Scientist: The target is the putative catalytic core domain of a MazG NTP pyrophosphohydrolase from Tenacibaculum. The site is a mostly helical surface, and the binder is an antibody Fv.

The target sequence is: MTENEAIQKIQEELVKAESKHPFWPTDILHQIAIVNEESGEATRAALQYQYEKGELKEVQTELIQTAAMCIRMLKNLDL

The starting design is: VH: EVQLVQSGAEVKKPGASVKVSCKASGYNFEYQFFHWVRQAPGQGLEWIGYIFPNSGYTTYRRKFQGRVTMTADTSTSTVYMELSSLRSEDTAVYYCARDYPESEYIVIEYWGQGTLVTVSS VL: DVQVTQSPSSLSASVGDRVTITCRSSQSLTSYDGDNLLSWYLHKPGKAPQLLIYEASTRASGVPDRFSGSGSGTDFTLTISSLQPEDFATYYCQQYEDTPYTFGQGTKVEIK

Here is the predicted structure of the unmutated complex.
């Protein structure tokens, strides 16, 4: 996966999340918990790949979801 | 109830541009995906791309990249597709379509009536 | 790009017949969550396409029980258990696992 392909996938995931789950919490601790949940799923996917015959595509999917939620949180940090 | 109403048929010469409109009724316009799909005479359905009106994010099939521009106007709940440098093979019925809200994925369900674009010398 | 190919390109059938149409994808259409991201559409001349099946096997709202979808990964089937007069149309599969989204070439179902 090239850098441009990764960026495109992250953007696609972001707009899908905003369409299907348009409500974003206002509490910053709730926001970072969402990001941490996605990061935890990426860790689980990596462990499954390493030890449980999980697929590398699943690691990619969780990383894309994590990055999309980071962007979503950054967009909603209104100072 | 969702309805998608498209602009009327167009006749164009090669090298011209066409801009087709698609007015959406119903709710939640800016948080839905709008697709454009065409069908040339005797051919199947061909996906062109989609737009997410809230951010203006677009993605296009590569063969249309550089010739197609999709835009949205949230104040009128209208999406547009502009196709430039028209060729005779661009003669087709152009459909706008909206995603299916009961799915967690981007699934096309609600279709406009179609707009015939004829490109002839 | 993900390509989907339908078989057959056309078929002739009578009212009451069981009809089977297949769709094969160049890549797996299975999402991370185990959903198969393939839909089926019915299209009649002069009308907008109609969604029949999404996620390989789920009927869209208002679609009659005679339409069913099955398959996973790369191989999918649309079945019409008892063909009705209104079912003579062209059927398309469409993948939505990855952009660009792509349609099969279509299967025309005609009256025998």
């Amino acid at each position: 996966m090239t850098e441009n392909e990764a960026i495109q996938k992250i953007q696609e995931e972001l707009v899908k999340a905003e369409s299907k789950h348009p409500f974003w919490p206002t509490d910053i601790l709730h926001q970072i918990a969402i990001v941490n949940e996605e990061s935890g799923e990426a860790t689980r996917a990596a462990l499954q790949y390493q030890y449980e015959k999980g697929e590398l595509k699943e690691v990619q999917t969780e990383l894309i979801q994590t990055a999309a939620m980071c962007i979503r949180m950054l967009k909603n940090l209104d100072l | 109830e969702v309805q998608l109403v498209q602009s009327g048929a167009e006749v164009k010469k090669p090298g011209a541009s066409v801009k087709v409109s698609c007015k959406a009724s119903g709710y939640n316009f800016e948080y839905q995906f709008f697709h454009w799909v065409r069908q040339a005479p005797g051919q199947g359905l061909e996906w062109i791309g989609y737009i997410f009106p809230n951010s203006g994010y677009t993605t296009y099939r590569r063969k249309f990249q550089g010739r197609v521009t999709m835009t949205a106007d949230t104040s009128t709940s209208t999406v547009y597709m502009e196709l430039s440098s028209l060729r005779s093979e661009d003669t087709a019925v152009y459909y706008c379509a909206r995603d299916y809200p009961e799915s967690e994925y981007i699934v096309i369900e609600y279709w406009g009536q179609g707009t015939l674009v004829t490109v002839s010398s | 790009d993900v390509q989907v190919t339908q078989s057959p390109s056309s078929l002739s059938a009578s009212v009451g017949d069981r009809v089977t149409i297949t769709c094969r994808s160049s890549q797996s259409l299975t999402s991370y969550d185990g959903d198969n991201l393939l839909s089926w559409y019915l299209h009649k001349p002069g009308k907008a396409p109609q969604l029949l099946i999404y996620e390989a096997s789920t009927r869209a709202s208002g679609v009659p029980d005679r339409f069913s979808g099955s398959g996973s990964g790369t191989d999918f089937t649309l079945t019409i258990s008892s063909l009705q007069p209104e079912d003579f149309a062209t059927y398309y599969c469409q993948q939505y696992e990855d952009t660009p989204y792509t349609f099969g070439q279509g299967t025309k179902v005609e009256i025998k």

Colleague: Every structure and outcome here is computed, and nothing is measured. H: and L: mark the binder's heavy and light chains, and residues without a prefix are the target's. Numbering is sequential along each chain and follows no antibody scheme. Each mutant is compared with the best design so far, the parent sequence.

Scientist: The first mutant combines H:F52→R and H:I106→M. H:F52 in CDR-H2 rests against V15, E18 and S19, and H:I106 in CDR-H3 against K16. Should we consider it a downgrade?

Colleague: Yes, a large predicted downgrade, so the parent sequence stays. No reliable binding pose emerges. A charged arginine may suit the hydrophobic V15 poorly, but this mutant cannot separate the two substitutions.

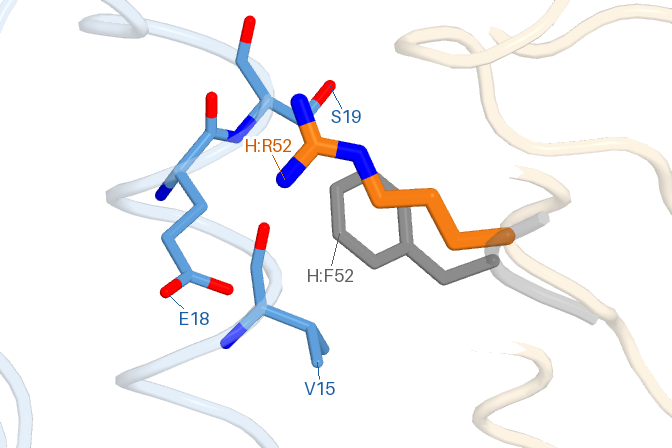
H:F52→R is laid onto the earlier design's pose near V15, E18 and S19, with the old side chain gray, the new one orange and target residues blue. The close-ups each come from a single predicted structure, whose polar contacts are dashed; the text follows the consensus of the predictions, so the two can differ.

Scientist: H:Y57 in CDR-H2 lies against Q11, E12 and V15. Does H:Y57→R make the antibody bind better?

Colleague: No, it is predicted to bind far worse and is dropped. Its placement is uncertain, so I can only infer that a flexible, charged chain is a poor replacement for a flat ring against this helix.

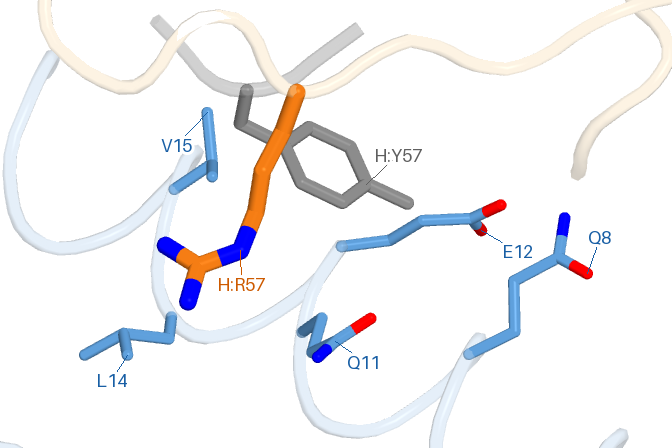
H:Y57→R is shown with Q8, Q11, E12, L14 and V15.

Scientist: Is H:Y57→F, at that same contact with Q11, E12 and V15, expected to increase affinity?

Colleague: Yes, an increase is expected, and this becomes the parent sequence. Phenylalanine keeps those contacts and adds Q8. Elsewhere, L:Y32 gains a hydrogen bond to E41, and L:T99 gains hydrogen bonds to K9, including one through the backbone. Removing the hydroxyl while keeping the ring may let both chains settle better against the target.

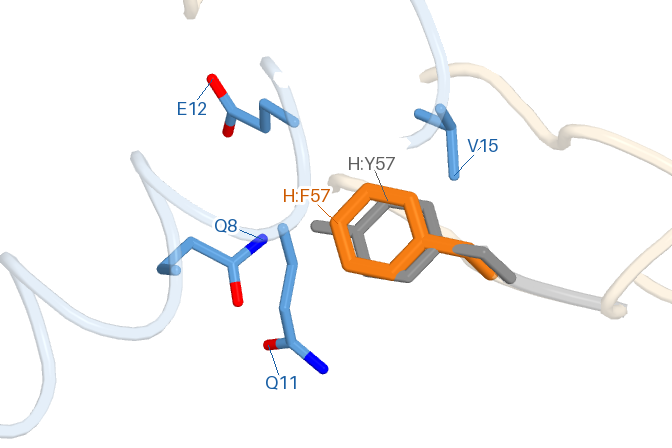
H:Y57→F is shown with Q8, Q11, E12 and V15.

Scientist: In CDR-H3, H:S103 and H:Y105 both make backbone hydrogen bonds to K20. With H:S103→R and H:Y105→P, would the binder hold on more firmly?

Colleague: No, less firmly in the prediction, so neither is kept. The arginine finds no stable partner, and the proline only grazes K16, S19 and K20. Also lost are the H:D99 salt bridge and H:Y100 backbone bond to K20, and the H:E104 bond to H21. The loop probably loses the shape that cradles K20. Proline restricts the backbone, though either substitution could be responsible.

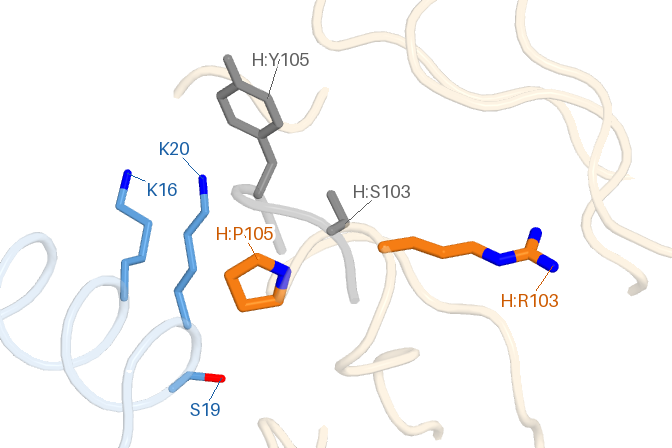
H:Y105→P and H:S103→R are shown with K16, S19 and K20, with the old binder laid onto the new pose.

Scientist: Next come H:E102→D and L:T99→L. H:E102 in CDR-H3 has no consistent contact, while L:T99 in CDR-L3 hydrogen-bonds to K9 and E12 and leans on E12. Is this mutant a downgrade from the parent sequence?

Colleague: Yes, a large one by prediction, and it is set aside. H:D102 still has no steady partner. Leucine touches E12 but loses the threonine's hydrogen bonds, and the bonds from H:T59 to E12 and L:Y32 to E41 go too. An unfavorable approach between the like charges of L:D98 and E12 also disappears, apparently without compensating. Losing the threonine hydroxyl is a plausible cause, although it is not isolated.

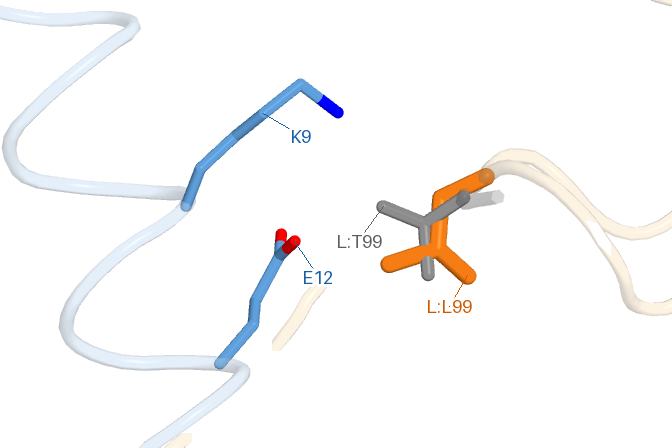
L:T99→L is shown with K9 and E12.

Scientist: L:E97 in CDR-L3 forms a salt bridge with K57. Does L:E97→D improve binding?

Colleague: No, predicted binding stays about the same, and the parent sequence stands. Aspartate keeps the bridge, perhaps because the flexible lysine can adjust to a shorter acid.

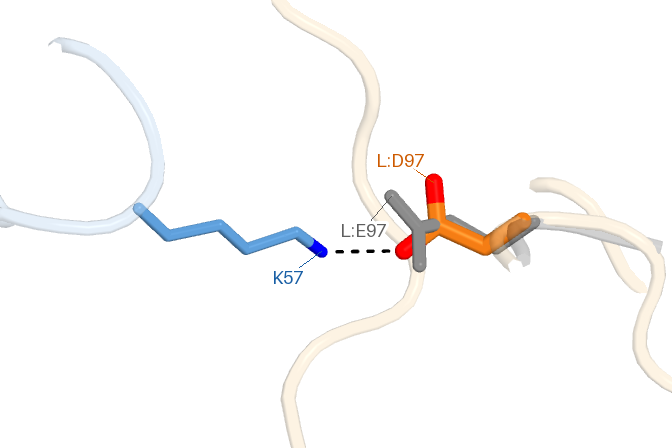
L:E97→D is shown with K57.

Scientist: Back at the ring that meets V15, E18 and S19, is H:F52→M expected to raise affinity?

Colleague: No, a large decrease is expected, so phenylalanine stays. The mutant cannot be placed with confidence. Methionine is hydrophobic too, which suggests that the ring's shape and rigidity matter here.

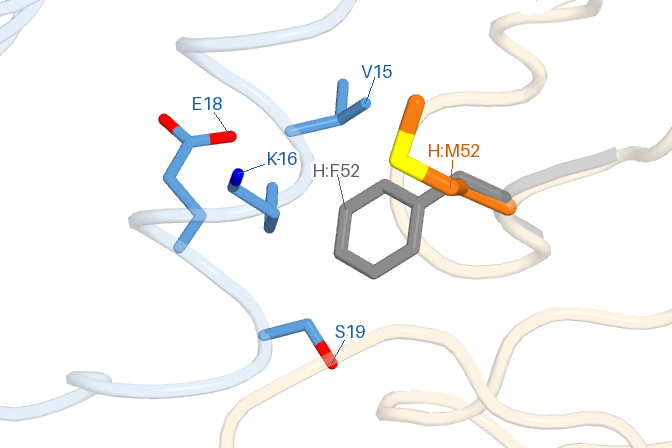
H:F52→M is laid onto the earlier design's pose beside V15, K16, E18 and S19.

Scientist: H:E104 in CDR-H3 hydrogen-bonds to H21. Would H:E104→D give a firmer hold?

Colleague: No, the modelled hold is about as firm as before, and the substitution is not adopted. The shorter acid loses that bond and only brushes K16, K20 and H21, so the bond seems to contribute little.

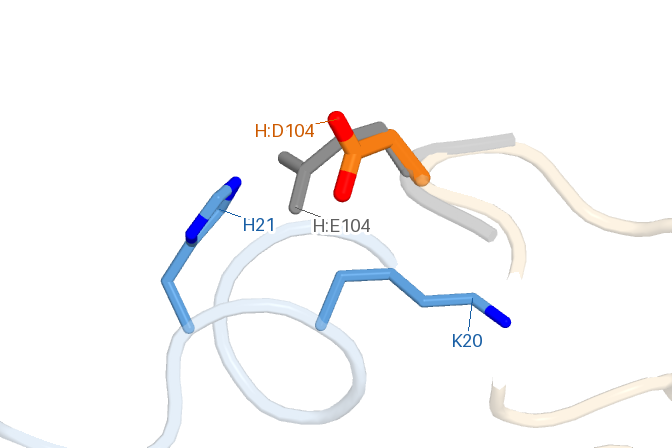
H:E104→D is shown with K20 and H21.

Scientist: H:S55 in CDR-H2 makes only glancing contact with V15. Should H:S55→F count as a downgrade?

Colleague: Yes, a steep predicted downgrade, so serine remains. There is no dependable pose to explain it. A bulky ring might crowd the interface or distort the loop, even with a hydrophobic valine nearby.

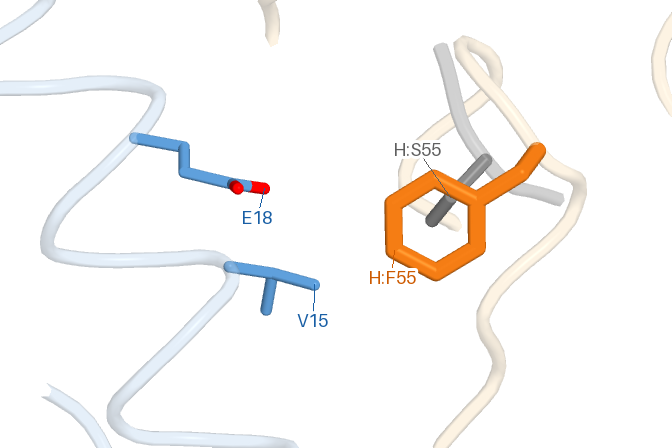
H:S55→F is shown with V15 and E18.

Scientist: What about H:F52→N, again replacing the ring on V15, E18 and S19? Does it bind better?

Colleague: No, computed binding is far worse, and the parent sequence is unchanged. Again no trustworthy pose appears. Asparagine is smaller and polar, and like arginine and methionine it lacks the aromatic face that probably covers this patch.

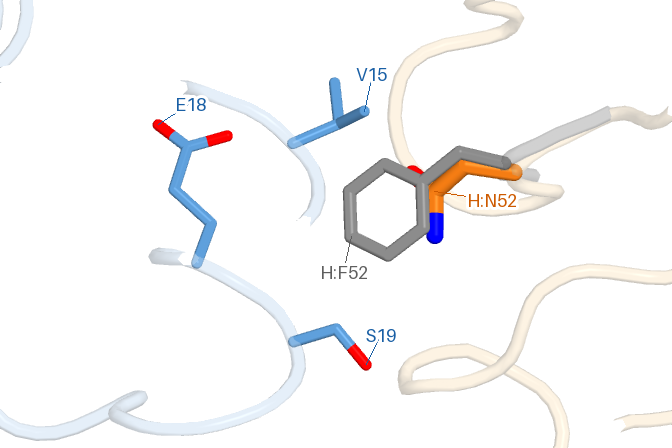
H:F52→N is laid onto the earlier design's pose beside V15, E18 and S19.

Scientist: Another mutant pairs H:Y50→R with L:T99→Q. H:Y50 in CDR-H2 skims E12 and V15, and L:T99 has its hydrogen bonds to K9 and E12. Is affinity expected to increase?

Colleague: No, it is expected to fall sharply, and both are discarded. The pose is too uncertain to read. Glutamine can form hydrogen bonds but may be too long for threonine's place, and arginine may disturb the neighboring aromatic residues. Their effects cannot be told apart.

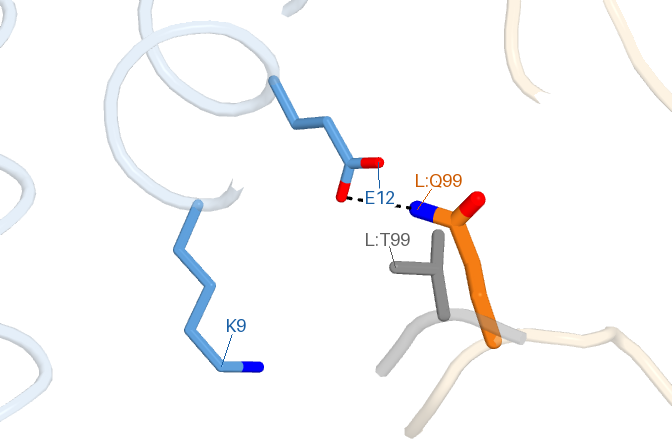
L:T99→Q is shown with K9 and E12.

Scientist: L:Y32 in CDR-L1 hydrogen-bonds to E41 in the parent sequence. With L:Y32→K, would the binder grip the target more firmly?

Colleague: Yes, more firmly according to the prediction, and it joins H:F57 in the parent sequence. Lysine trades the E41 bond for salt bridges with E38 and E62, lies against E62 and hydrogen-bonds to Q65. A long, positive side chain likely complements this acidic patch better than a neutral ring.

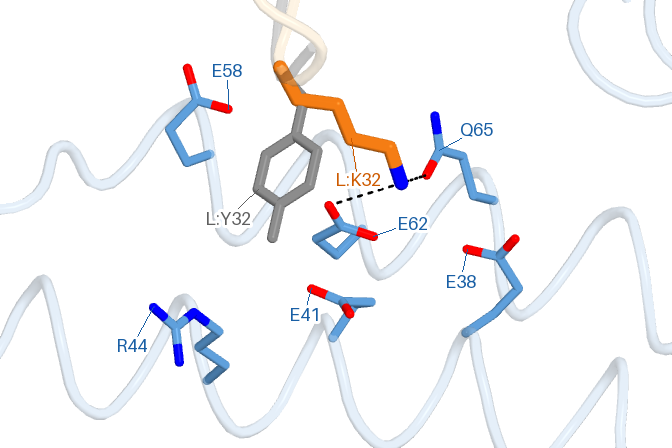
L:Y32→K is shown with E38, E41, R44, E58, E62 and Q65.

Scientist: Now take H:Y100→N with H:P101→Y in CDR-H3. H:Y100 makes a backbone hydrogen bond to K20, which H:P101 scarcely reaches. Is that a downgrade?

Colleague: No, it is a predicted upgrade, and both enter the parent sequence. H:N100 keeps the backbone bond, and H:Y101 has no persistent target contact. The contacts do not explain the gain, and neither substitution can take the credit alone.

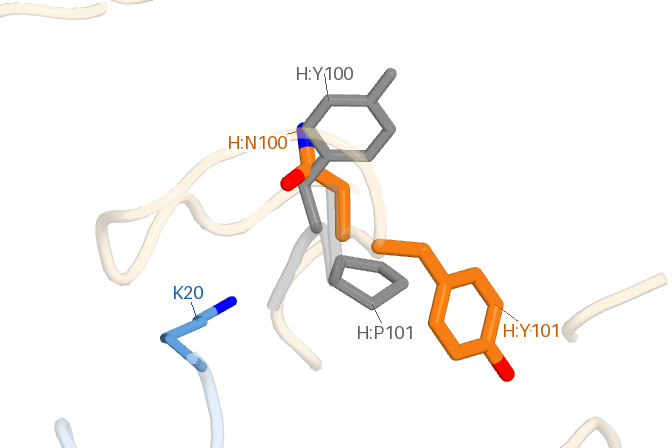
H:Y100→N and H:P101→Y are shown with K20.

Scientist: H:F57 sits against Q8, Q11, E12 and V15. Does restoring tyrosine with H:F57→Y improve binding in this background?

Colleague: No, predicted binding is far worse, so H:F57 stays. Tyrosine hydrogen-bonds to Q8 and its backbone and still touches Q11, E12 and V15, while H:F52 gains contact with E18. But H:T58 loses its backbone bond to Q8, H:T59 its bond to E12, and L:T99 its backbone bond to K9. The hydroxyl seems to make its own bonds at the expense of a wider network.

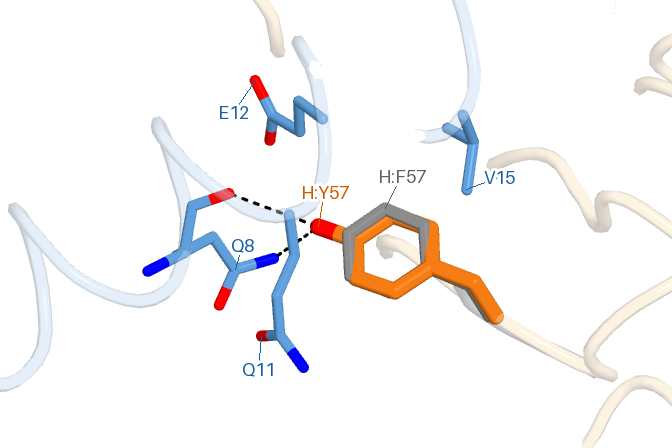
H:F57→Y is shown with Q8, Q11, E12 and V15.

Scientist: H:T59 in CDR-H2 hydrogen-bonds to Q8 and E12 and rests on E12. Is H:T59→H expected to increase affinity?

Colleague: No, a large decrease is expected, and threonine is retained. Histidine still bonds to both but now leans on Q8. The backbone bonds from H:T58 to Q8 and L:T99 to K9 disappear, as does the L:K32 bridge to E38. The larger side chain probably nudges the whole antibody out of position.

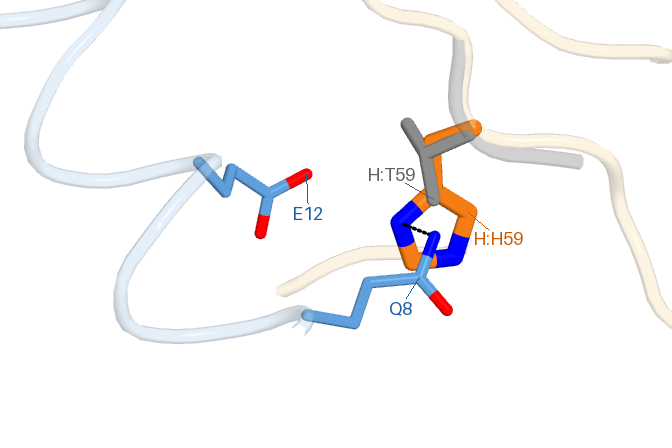
H:T59→H is shown with Q8 and E12.

Scientist: Which design is best overall?

Colleague: The one carrying H:Y57→F, H:Y100→N, H:P101→Y and L:Y32→K. It is predicted to bind far better than the start, with a confidently modelled interface.

Its sequence is: VH: EVQLVQSGAEVKKPGASVKVSCKASGYNFEYQFFHWVRQAPGQGLEWIGYIFPNSGFTTYRRKFQGRVTMTADTSTSTVYMELSSLRSEDTAVYYCARDNYESEYIVIEYWGQGTLVTVSS VL: DVQVTQSPSSLSASVGDRVTITCRSSQSLTSKDGDNLLSWYLHKPGKAPQLLIYEASTRASGVPDRFSGSGSGTDFTLTISSLQPEDFATYYCQQYEDTPYTFGQGTKVEIK

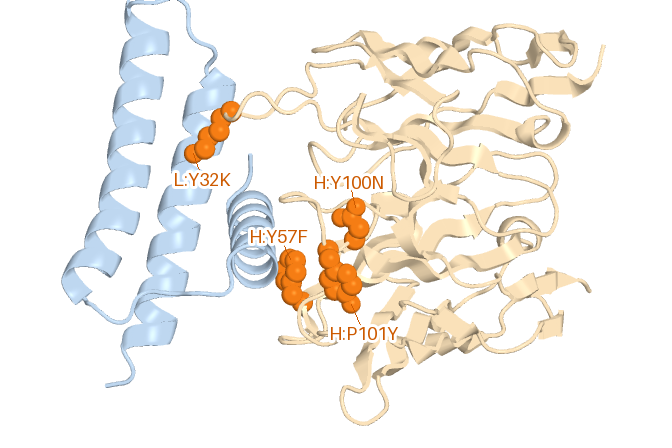
The whole final complex is shown with the target pale blue, the binder pale orange and the side chains that differ from the start as orange spheres.

Scientist: So what does this target want from a binder?

Colleague: The predictions favor aromatic rings along the helix from Q8 to S19, specifically phenylalanine at H:52 and H:57, both against V15. H:F33 and H:I106 also touch this helix, though neither is tested alone. Beside them, the small polar side chains of H:T59 and L:T99 bond to Q8, K9 and E12, although the evidence for L:T99 comes from paired substitutions.

They also favor lysine at L:32, facing E38 and E62, and a CDR-H3 that holds K20 through backbone bonds and the acid of H:D99. Shorter acids are tolerated at L:97 and H:104, without predicted gain.

The predictions argue against nonaromatic replacements at H:52, arginine or tyrosine at H:57, bulky rings at H:55 and H:59, and probably longer side chains at L:99 or changes that pull CDR-H3 away from K20. Judge a substitution across the whole interface, because it can keep its own bonds while other residues lose theirs.